# A minibinder for a four helix bundle protein from Verrucomicrobiales

Target sequence: MDPEPTKTFEDLEAWKSGREFRIFVFRNILPILTKAREYDLGDQLKRSSRSVTHNIAEGHGRFHFLDNYRFCSQARGSLNEVLDQIITCHDDSLISNDLYESGRDHFNKTLRILNGYMSWLKRSAQQQAPKKPLN

Starting binder: MPDLTKFTIEQVQDRYYDILKEIRKLFEELGDGGYTNFFDEDPAAKEARVNELIELAVYHSDYLKANQ

Folding the sequences together gives this model.
Amino acid sequence: MDPEPTKTFEDLEAWKSGREFRIFVFRNILPILTKAREYDLGDQLKRSSRSVTHNIAEGHGRFHFLDNYRFCSQARGSLNEVLDQIITCHDDSLISNDLYESGRDHFNKTLRILNGYMSWLKRSAQQQAPKKPLN
Amino acid sequence: MPDLTKFTIEQVQDRYYDILKEIRKLFEELGDGGYTNFFDEDPAAKEARVNELIELAVYHSDYLKANQ
């Protein structure tokens, strides 16, 4: 009799929040950019928003807490790129102020959760690291 | 990545611990959240260096596990 399935990255609040942000981008912003013929900006935004969740998921599969932290650091970099691209959309008058504010709310939520997760990873890695044997 | 077969197991262990010590030092300098210490000269560069050192640490750790 198999035990209950173990947790996957789908249980990580950081991944869930990143997923919600990606869905927000794909449903609310990318169609506007396509209609405006902003293909380059749209491609950048698509790649960056996908990269957030991909890196969180990749890190979760890693044996080492430090390796997980490294992938989450990359996810945070991608998260910042998404914000920059949303700011660009707003500066270029491609999205409404309401949509822009919703995008910022998603970013702030995901960043807070991701930073908390990364802090936990850093602490867990430090507690796990053995001291050098004297002999 | 360095060729670890050129070192004894003890030498690889010493290298591993030194890498972990440097990572810990950089973590203390960066603080929580990666960007909380605004008085650092270049926190983005420190974050990139941490990530490079982590790859090196994992490489050494995996080598030690495989060769013990």

All structures and outcomes here come from prediction rather than measurement, and may not reflect real binding.

## Helix 1

The first design models Y17V, which appears to impair binding. In the parent, the binder's Y17 lies against K132 and P133 in the target's C-terminal tail. With valine the complex has no reliable placement, so the contacts cannot show what changes, though the side chain may be too short to reach the tail. Y17 stays.

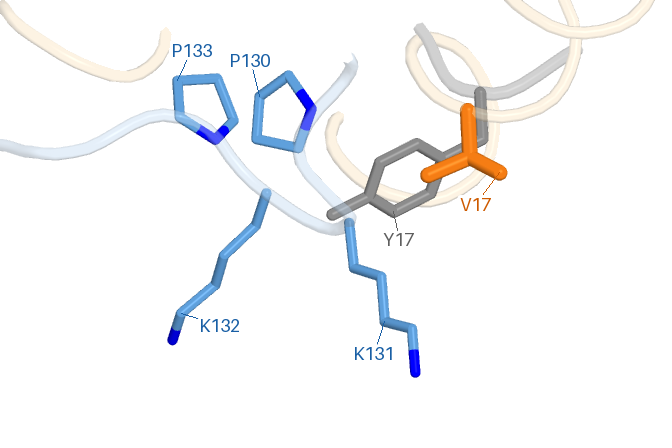
Y17V near target P130 to P133, with the old side chain gray, the new one orange and target residues blue. Each close-up shows one of several predicted models, with close polar atoms joined by dashes; only those that persist from model to model count as bonds in the text.

The predicted effect of R24I on binding is strongly unfavorable. R24, on helix 1, only grazes target Q126, and the isoleucine design cannot be docked with confidence. So light a contact does not explain so large a loss, and the parent is unchanged.

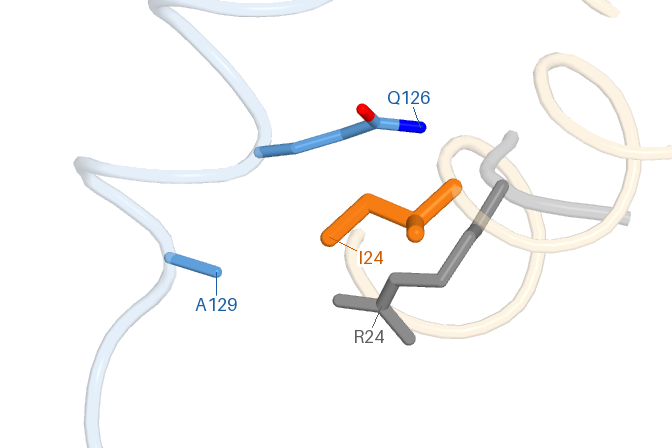
R24I with target Q126 and A129.

With F27W, the binder is a stronger predicted hit than the parent. F27, late in helix 1, rests on target L66, Y69 and K122. Tryptophan keeps these partners and reaches Q126, while the binder's I54 gains contact with Y69. The larger ring probably covers this mostly nonpolar patch more fully. This design becomes the parent.

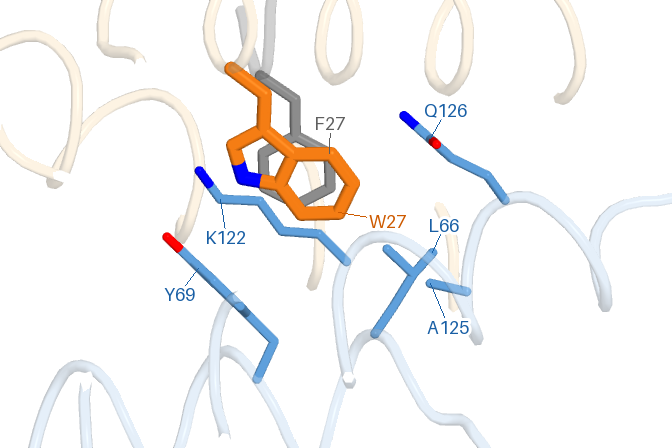
F27W with target L66, Y69, K122, A125 and Q126.

## The acidic residues of helix 2

Swapped into the parent, E10L/E47M impairs modeled binding. Position 10, on helix 1, has no lasting target contact as either residue. The binder's E47 hydrogen bonds to target Y69 and S73 and forms a salt bridge with R76, whereas uncharged methionine merely brushes them. A backbone hydrogen bond from binder G31 to target K122 also goes. E47M is the likelier cause, but the mutations are not separated, and both are dropped.

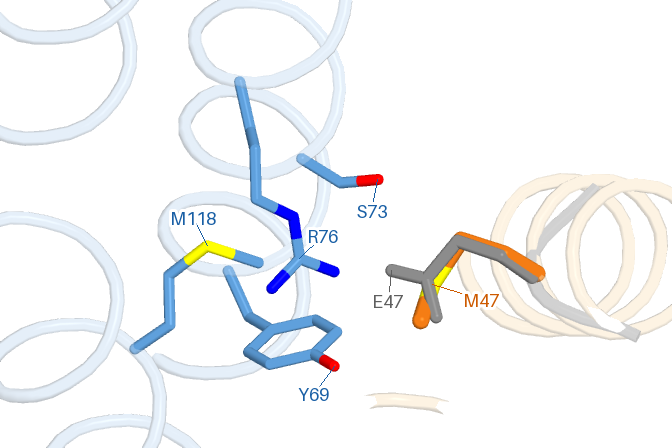
E47M with target Y69, S73, R76 and M118.

D62K is predicted to weaken binding. The binder's D62, near the end of helix 2, hydrogen bonds to target H64, which lysine hardly reaches. The bond from binder E47 to target Y69 is lost too. A carboxylate can accept a hydrogen bond from histidine and a charged lysine cannot, which may account for the result. D62 stays.

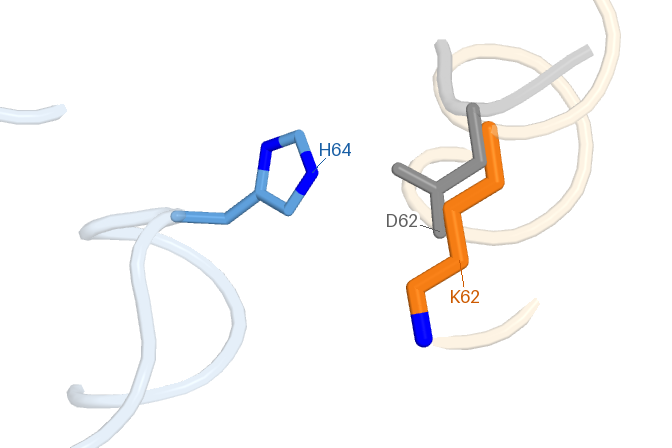
D62K with target H64.

Modeling E47S suggests that it impairs binding. Serine is short and neutral, leaving only a faint contact with target S73 in place of the glutamate's bonds to Y69, S73 and R76. Binder G31 again loses its bond to target K122. This single mutation supports the view that the polar network matters, and E47 is retained.

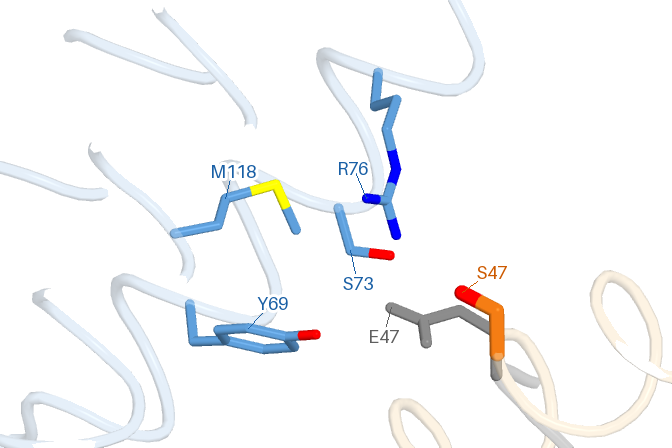
E47S with target Y69, S73, R76 and M118.

## Contacts around target Q126 and H64

The computed effect of R24Y/Y35Q on binding is favorable. Where the binder's arginine only skims target Q126, tyrosine settles against it, plausibly because a flat ring offers a broad surface to the glutamine side chain. Loop position 35 makes no consistent target contact before or after. The contacts point to Y24, although a contribution from Q35 cannot be excluded. Both mutations are carried forward.

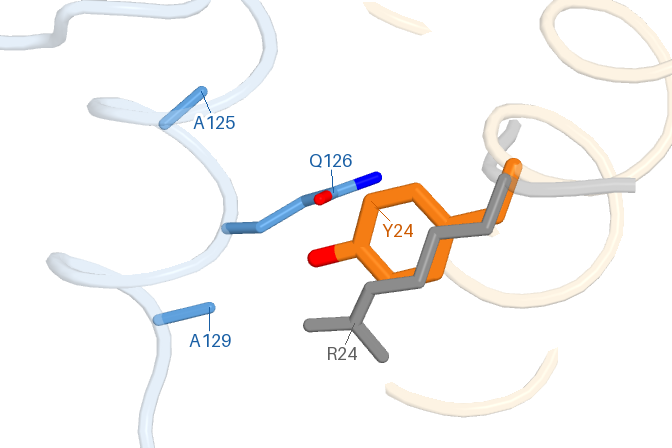
R24Y with target A125, Q126 and A129.

The W27F/D62N binder is a weaker predicted hit than the parent. Phenylalanine meets the same target residues as tryptophan, L66, Y69 and K122, but with a smaller ring, and neutral asparagine loses the hydrogen bond to target H64. New contacts from binder L20 to target P130, and from binder Y24 to the backbone of target A125, evidently do not compensate. Either mutation could be responsible, and neither is kept.

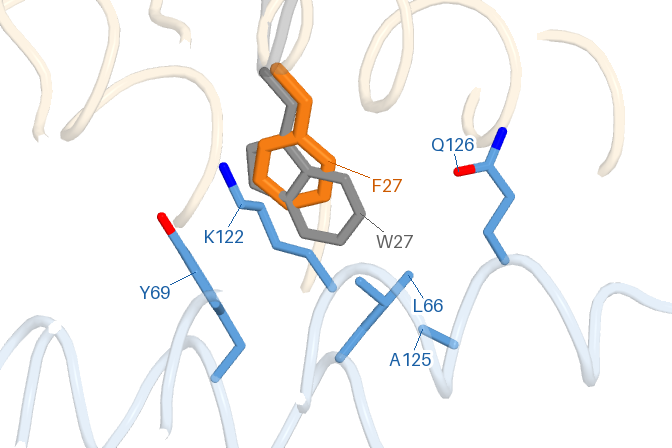
W27F with target L66, Y69, K122, A125 and Q126.

Introduced into the parent, I54V/V58S severely impairs modeled binding. On helix 2, the binder's I54 sits against target L66, Y69 and R70, and V58 against H64. The mutant has no dependable binding pose. Both changes remove nonpolar surface, which probably undermines the seating of this helix, but their shares are unknown. The parent stands.

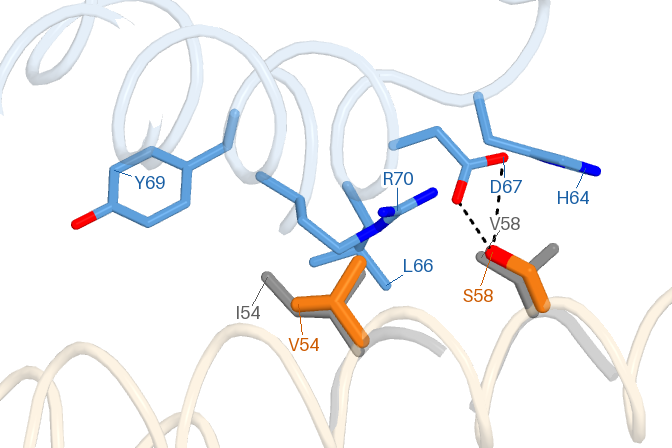
I54V/V58S with target H64, L66, D67, Y69 and R70.

Y24Q is expected to weaken binding. Glutamine replaces the ring's packing against target Q126 with a hydrogen bond, and binder W27 picks up contact with Q126. An exposed hydrogen bond competes with water and may be worth less than the aromatic contact. With the isoleucine result, this suggests that the site favors tyrosine's shape over polarity or hydrophobicity alone. Y24 stays.

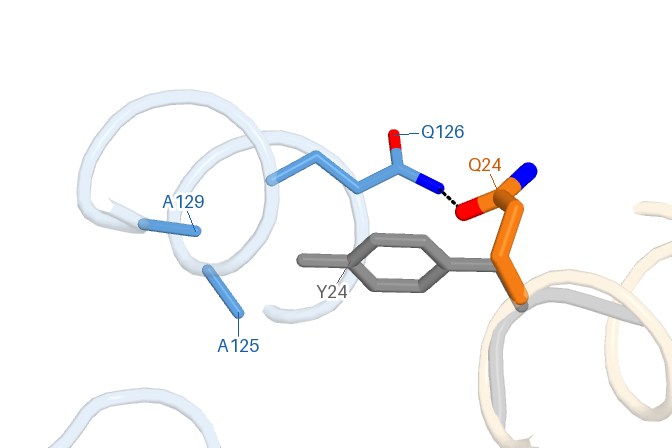
Y24Q with target A125, Q126 and A129.

## The target's tail and the ends of helix 2

The next design models Y17F, which appears to leave binding about the same. In this parent the binder's tyrosine rests on target K132, while phenylalanine spreads across P130, K131 and K132. Binder E47 also gains packing against target Y69. The hydroxyl seems dispensable, but the added contacts bring no clear benefit, so Y17 remains.

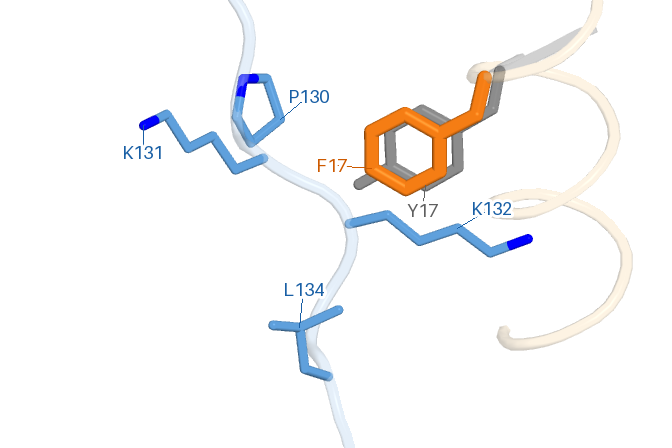
Y17F with target P130, K131, K132 and L134.

For V58K, the predicted effect on binding is strongly unfavorable. The binder's valine fits against target H64. Lysine forms a salt bridge with target D67, but brings its positive charge close to target R62, and binder D62 loses its bond to H64. Binder W27 gains contact with target A125. Repulsion and the disturbed contacts at H64 probably outweigh these gains, and V58 is retained.

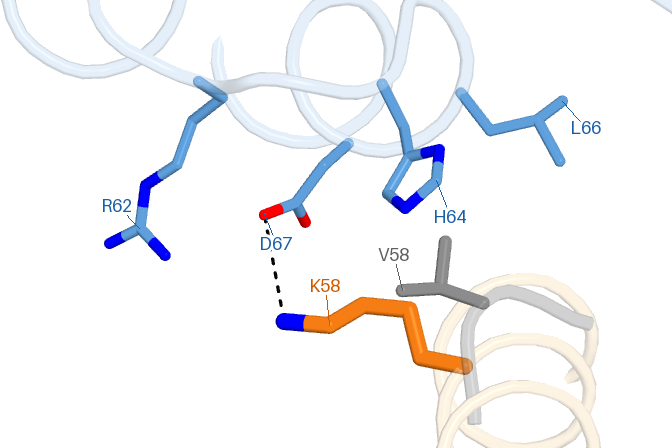
V58K with target R62, H64, L66 and D67.

With E47D, the binder is a weaker computed hit than the parent. Aspartate preserves the hydrogen bond to target S73 and the salt bridge with R76, but loses the bond to Y69. Charge alone therefore seems insufficient, and glutamate's extra methylene probably supplies the necessary reach. E47 stays.

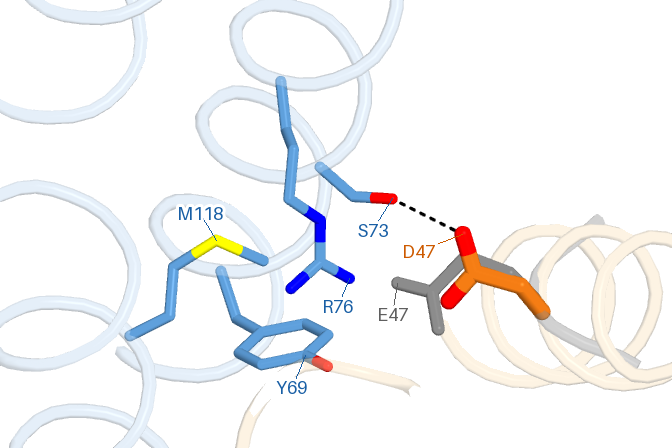
E47D with target Y69, S73, R76 and M118.

## The connecting loop

Placed in the parent, D32H impairs modeled binding. D32, in the loop between the binder's helices, forms a salt bridge with target K122, whereas histidine holds no stable contact. Binder Y17 gains a hydrogen bond to the backbone of target K132, but losing the charge pair apparently costs more. D32 is kept.

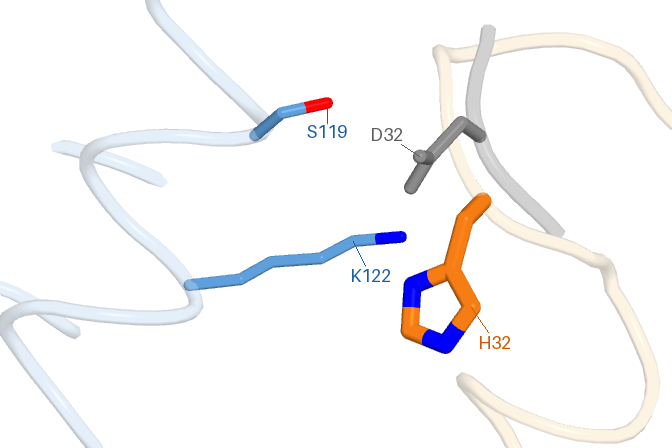
D32H with target S119 and K122.

## Helix 1 along the target's C-terminal stretch

L20Y is predicted to improve binding. The binder's L20 makes only glancing contact with target L66 and A129. Tyrosine packs against L66, Q128, A129 and P130, and hydrogen bonds to the backbone of A125, suggesting that it fills a space leucine leaves open.

Binder D14 now meets target P133, I23 meets L66, and Y24 bonds to the backbone of K122, although binder E47 loses its bond to target S73. This design becomes the parent.

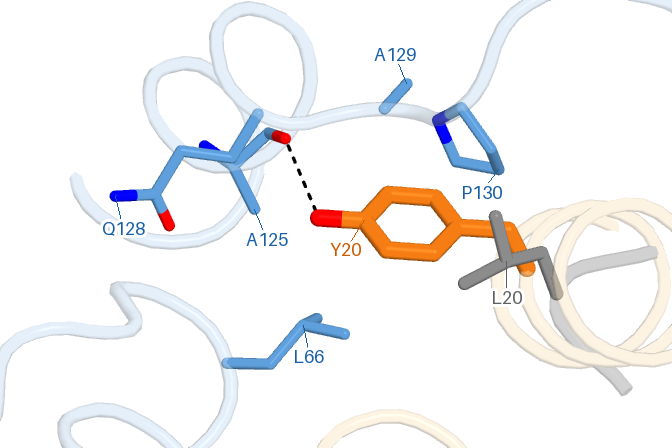
L20Y with target L66, A125, Q128, A129 and P130.

Modeled together, Y17I/D62E appear to leave binding essentially unchanged. The binder's isoleucine keeps contact with target P130, K131 and K132 but gives up P133, and glutamate preserves the hydrogen bond to H64. Binder Q13 gains a bond to the backbone of target K131, and D14 trades contact with P133 for a salt bridge to K132. Both mutations seem tolerated, though opposing effects could cancel. The parent is retained.

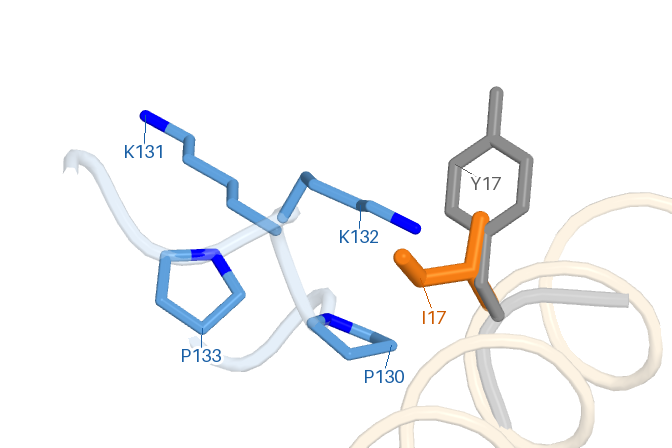
Y17I with target P130, K131, K132 and P133.

## The interface as a whole

The best design carries L20Y/R24Y/F27W/Y35Q. It is predicted to bind far better than the starting binder, and its interface is modeled with confidence.

Final binder: MPDLTKFTIEQVQDRYYDIYKEIYKLWEELGDGGQTNFFDEDPAAKEARVNELIELAVYHSDYLKANQ

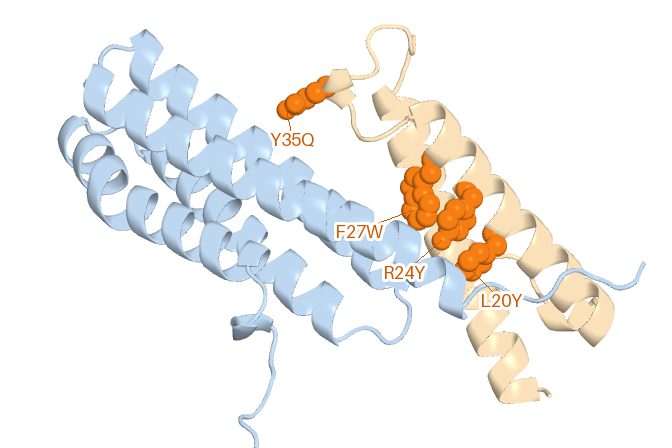
The final complex, with the target pale blue, the binder pale orange and the side chains that differ from the start as orange spheres.

On binder helix 1, the predictions favor large aromatics. Y20 spans target L66 and Q128 to P130, Y24 lies against Q126, and W27 covers L66, Y69 and K122. All three also make hydrogen bonds in the final model. Binder position 17, against the target's tail, seems to need a nonpolar surface larger than valine's, with phenylalanine tolerated and isoleucine apparently so.

On helix 2, the predictions favor keeping nonpolar I54 and V58, which cover target H64, L66, D67, Y69 and R70 between them. Acidic residues flank this pair. Position 47 does best as glutamate, reaching target Y69 and R76, and position 62 as aspartate, or probably glutamate, facing H64. Binder N51 and E55 contact target R70, and N51 also bonds to S73, but neither is varied. Aspartate is preferred over histidine at loop position 32, although its salt bridge is not among the final model's contacts.

The predictions argue against lysine at binder positions 58 and 62, isoleucine or glutamine at 24, valine at 17, shortening or neutralizing E47, and trimming I54 and V58 together. A new salt bridge or hydrogen bond is not enough to justify a mutation that gives up well-placed packing.